Q: The target is a HEAT repeat domain-containing protein from Maricaulis: MTTKLEPLDIVSLAMECESLDDLTPVLEQAAASQDPWVINAGILAIGHAARRFKSFPLAMKQSLWSRVHDFPDHASNLRGTCLTAQDDIDHFKAKGI

The starting binder is a nanobody: EVQLAESGGGLVEPGGSLRLSCAASGRFISIRESGWGRQAPGKQRELVATITDSGSSDYVDSVKGRFTISRDNAKNTVYLQMNSLKPEDTAVYYCNAFYRGYGRGADDSWGQGTQVTVSS

Modelled complex:
Amino acid sequence: MTTKLEPLDIVSLAMECESLDDLTPVLEQAAASQDPWVINAGILAIGHAARRFKSFPLAMKQSLWSRVHDFPDHASNLRGTCLTAQDDIDHFKAKGI
Amino acid sequence: EVQLAESGGGLVEPGGSLRLSCAASGRFISIRESGWGRQAPGKQRELVATITDSGSSDYVDSVKGRFTISRDNAKNTVYLQMNSLKPEDTAVYYCNAFYRGYGRGADDSWGQGTQVTVSS
């Protein structure tokens, strides 16, 4: 039964999936979530994709990054997590696809 | 922190071209990524093109082949060349920058927008 995504499920998939295609549906759910911890895990998953595949789903990254404005800084560390993931993108010279 | 000023919008016929400019100023350590988003009436704002500090550019499918993002580091300016414009491209276009500020913070900033209208 498909249920609510947990942050650990998202991170685990990003670390273990065989392709970006496996990750994209989970990122769509993360970007649409009202739980900042789920959004945070989606952002981390973009960084993992950059490390593993030298690529990432561009539309999902843009959706996830946009969510930082929905939450105040004291309620989440989304902006810091975006910076970490951006560091991975830059370091591995990953391309949005 | 970072101030973004867009220019270059206007009214153009379908098939026409426009070039948007975005000048960045203010206090920051580095701009990690710049981009252009657009917001059509009654819709949410969406990013359509991005460019990293290493110069790599990415686009959403609806604008690939028609829009080109570029930057001039000497001027802290980012451009969006829009060719083969369609009525569906009508929107307010916003410049975006994701940057590292001083201290521990990171943030992104949006400009005030420039109107692009594609109509016969």

Where do they meet?

A: At a mostly helical site, where the target's hydrophobic W65 and L83 lie among basic K61, R79 and K95 and acidic D87 and D90. All structures and outcomes here are computed predictions, not measurements. Numbering runs sequentially along each chain rather than following an antibody scheme.

Q: The first round mutates the binder's F to L at position 98, in CDR3. F98 rests against the target's C82, L83 and Q86. Is the variant predicted to be a stronger binder?

A: No, it is predicted to be weaker. No reliable pose emerges, but leucine may be too small to replace the ring.

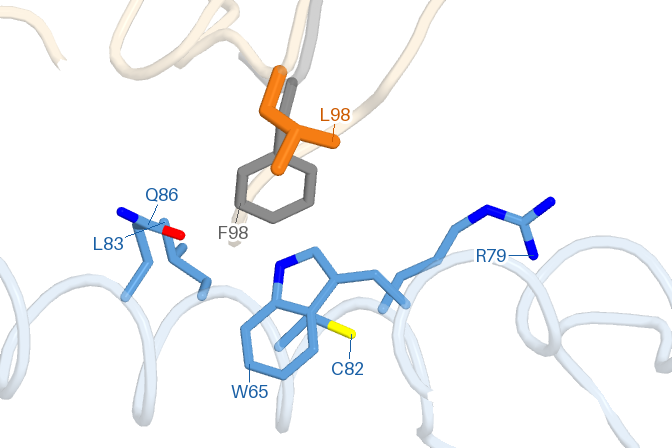
F to L at position 98 on the earlier pose, with the old side chain gray, the new one orange and target residues, including C82 and L83, blue. In every panel, a dashed line is a polar contact in that particular model; some don't hold up in repeat predictions, and the text doesn't count them.

Q: Would F to Y at that same position make predicted binding weaker or stronger?

A: Weaker, in the prediction, and the variant's placement is uncertain. The added hydroxyl may be hard to accommodate.

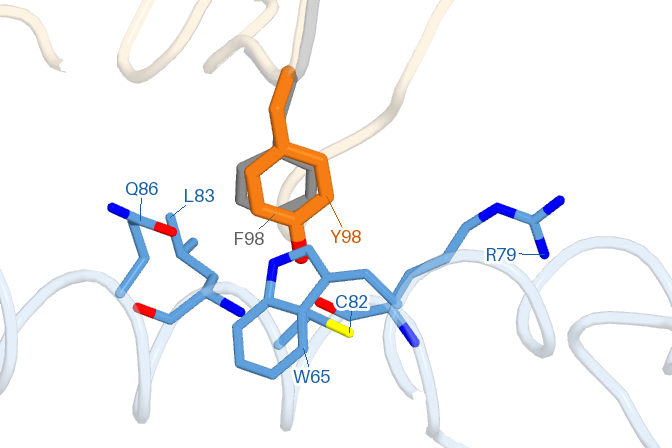
F to Y at position 98 on the earlier pose, near target C82 and L83.

Q: In CDR2, D58 touches the target's L58, pairs with K95 and hydrogen-bonds to the G96 backbone. Is D to E at position 58 harmful or helpful?

A: Roughly neutral in the prediction, so D58 stays. The pose shifts, leaving the glutamate only grazing target S76. The contacts don't explain why this costs so little.

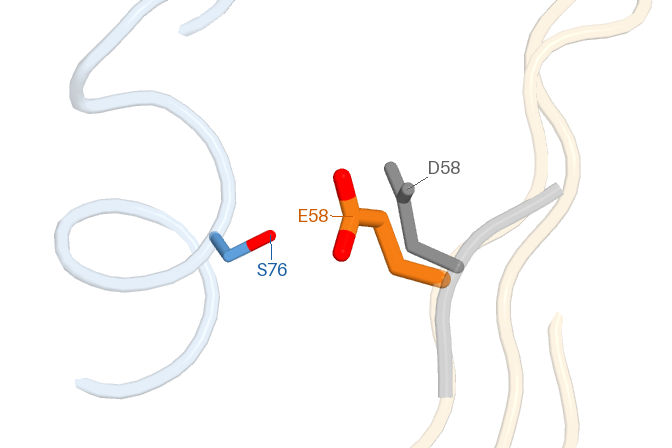
D to E at position 58 near target S76, with the old binder laid onto the new pose.

Q: Nearby, S56 just brushes target K95. Does S to W at position 56 weaken the modelled interaction?

A: Yes, it is predicted to. There is no dependable pose, though tryptophan may be too bulky here.

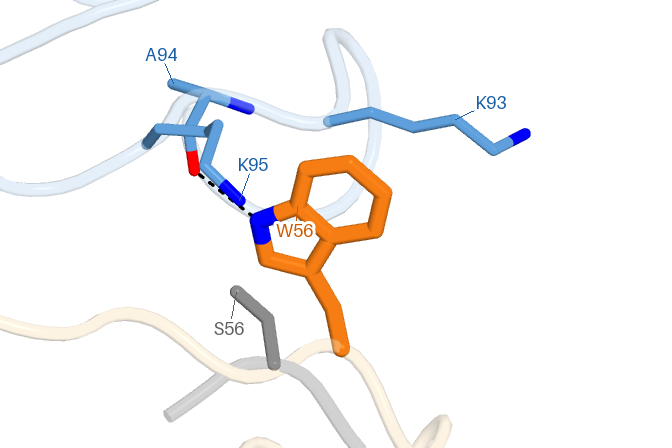
S to W at position 56, beside target K93, A94 and K95.

Q: CDR1's R32 lies against target Q86 and forms salt bridges with D87 and D90. How does R to F at position 32 fare?

A: It is predicted to fare worse, with no settled pose. Phenylalanine cannot pair with those acids, which probably matters.

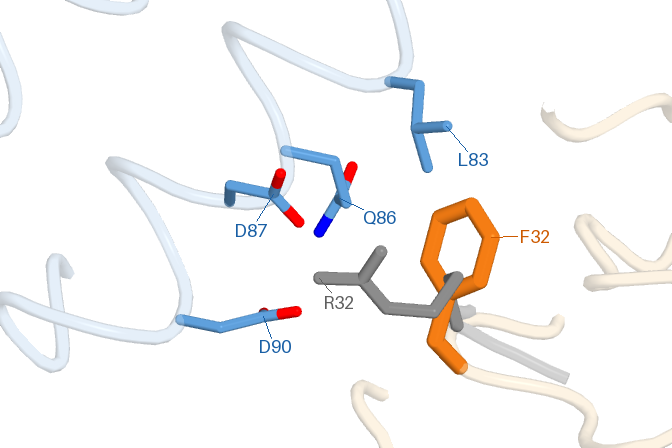
R to F at position 32 on the earlier pose, near target D87 and D90.

Q: CDR3's R100 leans on target L83. Does R to A at position 100 help or harm predicted binding?

A: Neither, as modelled, so R100 stays. Alanine makes no lasting contact, while the binder's D58 gains packing against target K95. This arginine seems dispensable.

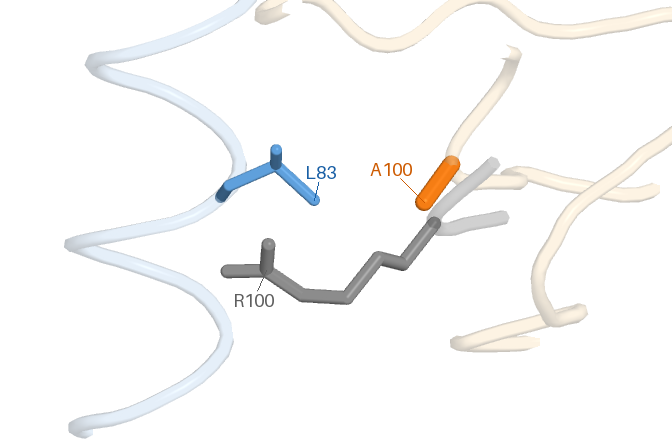
R to A at position 100, beside target L83.

Q: CDR2's T52 has no consistent contact with the target. Is T to Y at position 52 expected to make a stronger binder?

A: Yes, it is predicted to, and this becomes the best design so far. Tyrosine reaches the target's F56 and I89, probably covering hydrophobic surface that threonine leaves open.

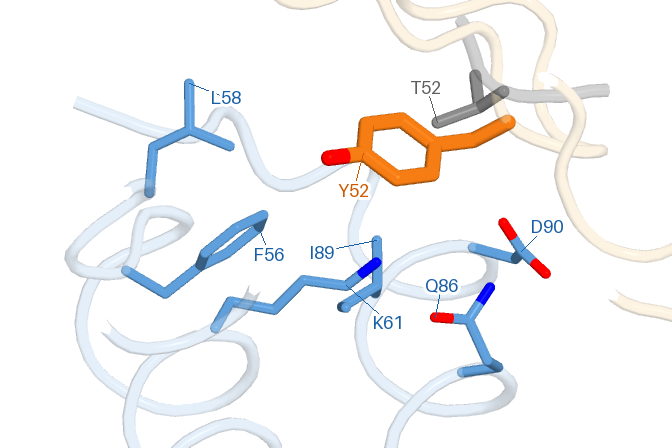
T to Y at position 52, near target F56 and I89.

Q: With Y52 kept, next is D to I at position 108, in CDR3. D108 touches and hydrogen-bonds to target H69. Is predicted binding weaker or stronger?

A: Much stronger, by prediction, and I108 is carried forward. It sits against target W65 and bonds to H69 through the backbone. The binder's E33 and D107 also gain hydrogen bonds to target Q62 and H69, respectively. A hydrophobic side chain probably suits W65 better than a charge does.

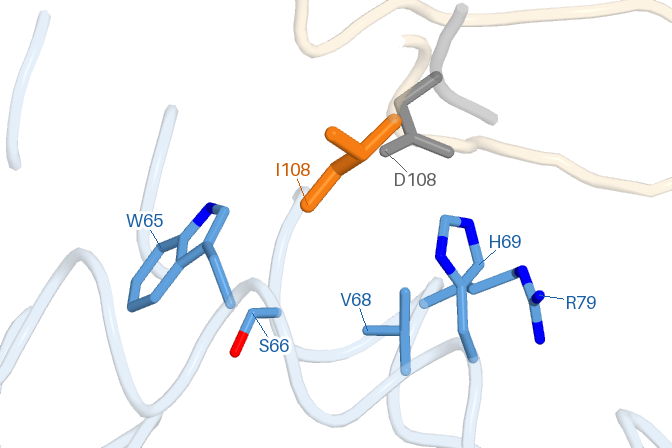
D to I at position 108, near target W65 and H69.

Q: Is R to Y at position 32, replacing the partner of target D87 and D90, harmful or helpful?

A: Very harmful, in the prediction. Tyrosine lies against target L83 instead, and the missing salt bridges are the likely cause. The binder also loses E33's bond to Q62, A106's backbone bond to R79 and I108's packing against W65.

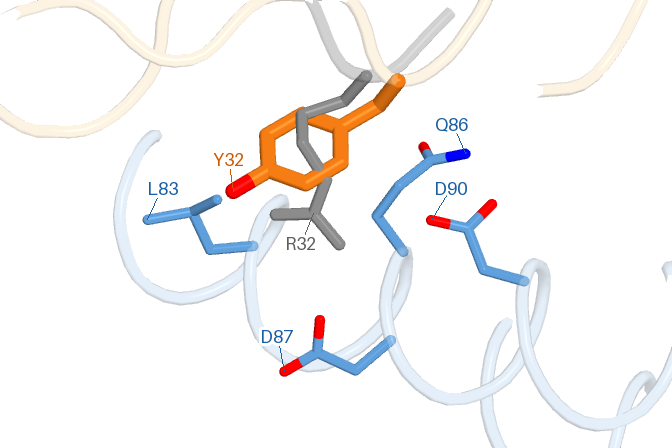
R to Y at position 32, near target L83, D87 and D90.

Q: The binder's S56 now skims target K93. Does S to L at position 56 weaken the predicted interaction?

A: No, the modelled interaction tightens, and L56 is kept. Leucine nestles against target K93 and K95, probably along their hydrocarbon stems. The binder's D58 switches its salt bridge from K93 to K95, and S57 gains a backbone bond to K95. Y52's contact with target K93 and E33's bond to Q62 are lost.

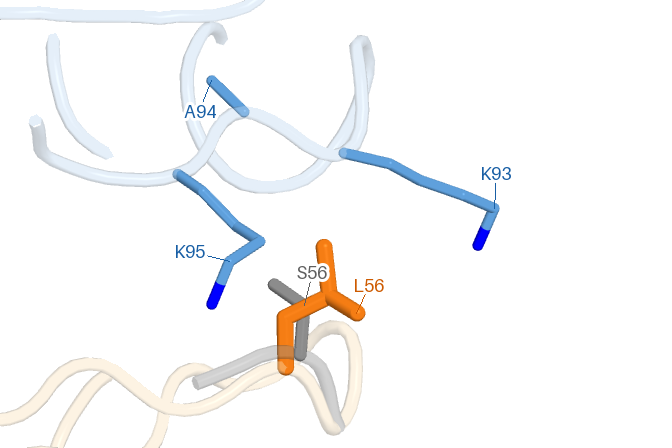
S to L at position 56, beside target K93 and K95.

Q: CDR1's E33 pairs with target K61 and hydrogen-bonds to Q86. How does E to I at position 33 compare with the best design so far?

A: It is predicted to fare far worse, without a trustworthy pose. Isoleucine presumably leaves those polar partners unsatisfied.

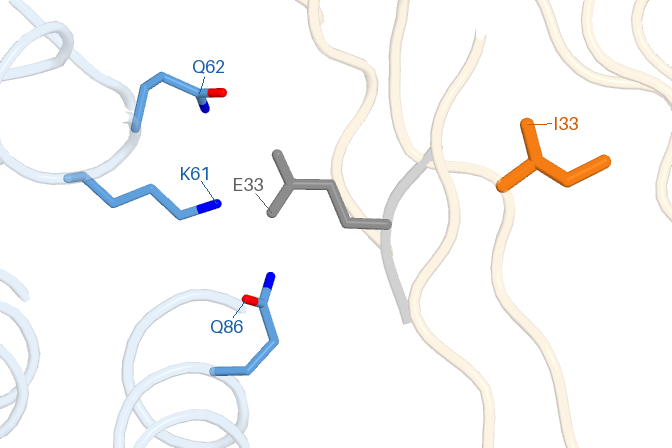
E to I at position 33 on the earlier pose, near target K61 and Q86.

Q: With L56 in place, R32 still bridges to target D87 and D90. Does R to Y at position 32 help or harm now?

A: It greatly harms predicted binding, and this time no clear pose forms. The charge pairing apparently still matters.

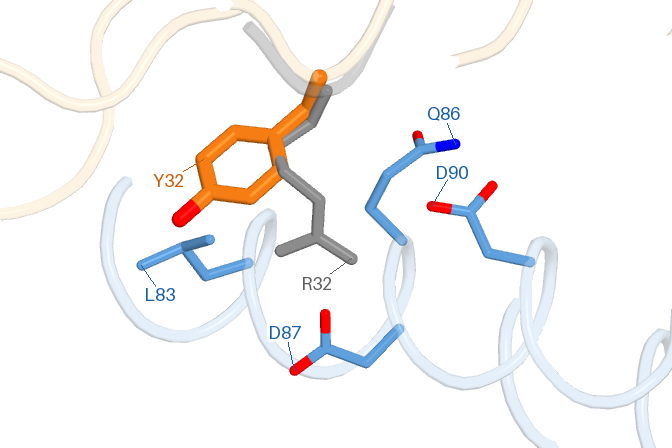
R to Y at position 32, beside target Q86, D87 and D90.

Q: Is R to W at position 32, facing the same acids, predicted to give a stronger binder?

A: No, a far weaker one is expected, again with uncertain placement. A larger ring seems no substitute for positive charge.

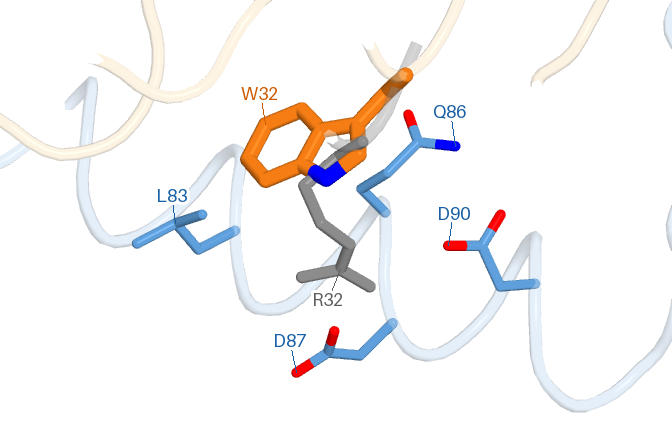
R to W at position 32, near target D87 and D90.

Q: CDR3's A106 tucks against target R79 and L83. Would A to F at position 106 make modelled binding weaker or stronger?

A: Far weaker, as computed. The new ring contacts target W65, R79, C82, L83 and Q86, but the binder's F98 loses C82, L83 and Q86. The rings appear to compete for one surface.

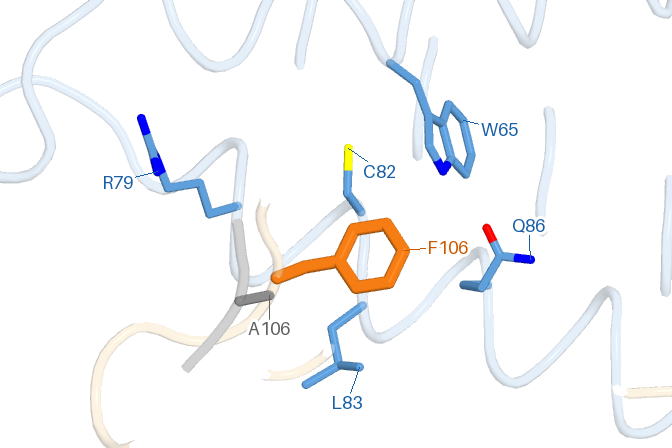
A to F at position 106, among target W65, R79, C82, L83 and Q86.

Q: Y52 rests on target F56 and I89. Is reverting it, Y to T at position 52, harmful or helpful?

A: It is predicted to be very harmful. Threonine only grazes target Q86 and D90, and the binder's L56 loses its packing against K95. The ring may both cover its own patch and steady CDR2.

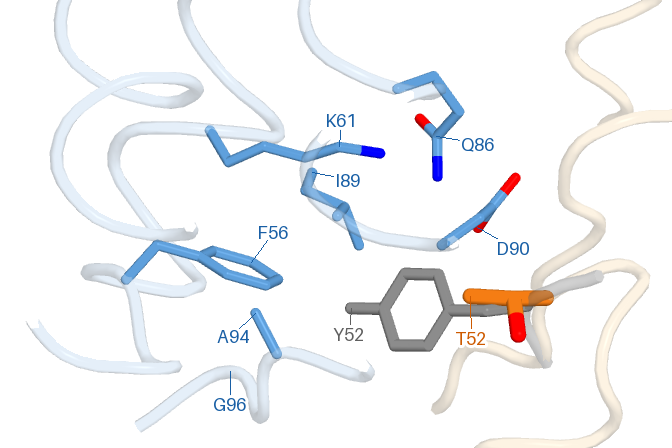
Y to T at position 52, near target F56, Q86, I89 and D90.

Q: CDR2's Y59 hardly reaches target L58. Does Y to A at position 59 weaken the modelled interaction?

A: No, predicted binding is essentially unaffected, and Y59 stays. Alanine has no stable contact, but there seems little to lose here.

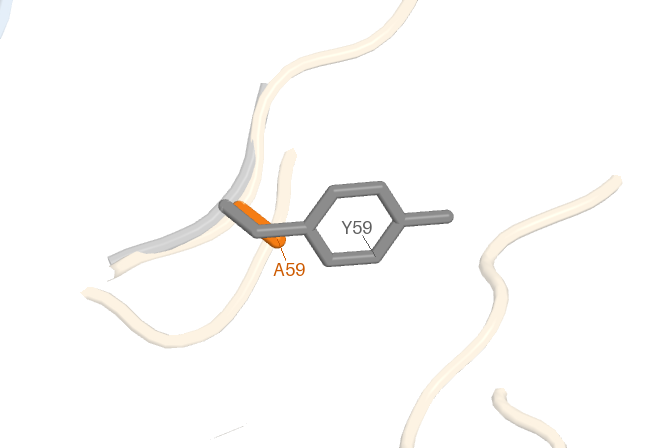
Y to A at position 59, with no target residue close enough to draw.

Q: How does A to D at position 106 fare, replacing the alanine against target R79 and L83?

A: Far worse, by prediction, with no reliable pose. Although R79 offers an opposite charge, the space may suit only a small, nonpolar side chain.

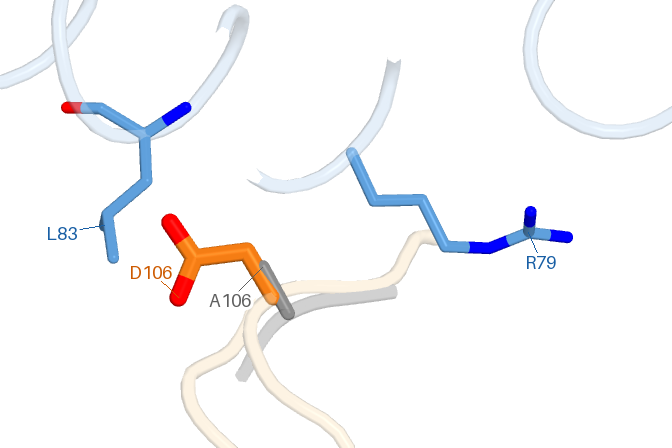
A to D at position 106 on the earlier pose, near target R79 and L83.

Q: Which design comes out best overall?

A: The one combining T to Y at position 52, S to L at position 56 and D to I at position 108. It has a confidently modelled interface and is predicted to bind far better than the start.

Its sequence is: EVQLAESGGGLVEPGGSLRLSCAASGRFISIRESGWGRQAPGKQRELVATIYDSGLSDYVDSVKGRFTISRDNAKNTVYLQMNSLKPEDTAVYYCNAFYRGYGRGADISWGQGTQVTVSS

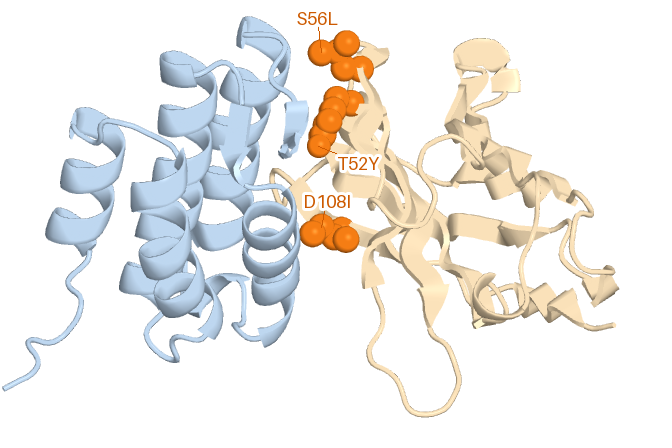
The final complex, with the target pale blue, the binder pale orange and the mutated side chains as orange spheres.

Q: What does this target want from a binder?

A: The predictions favor hydrophobic packing added around retained charge pairs. That means tyrosine at 52 against the target's F56 and I89, leucine at 56 along K93 and K95, and isoleucine at 108 against W65 and V68. They favor keeping the binder's positive R32 for the target's D87 and D90, negative E33 for K61, and F98 for W65, C82, L83 and Q86, with small A106 leaving it room.

Binder positions 59 and 100 tolerate alanine, and 58 tolerates glutamate, without gain. The predictions argue against aromatics at 32, isoleucine at 33, tryptophan at 56, leucine or tyrosine at 98, and a bulky ring or an acid at 106.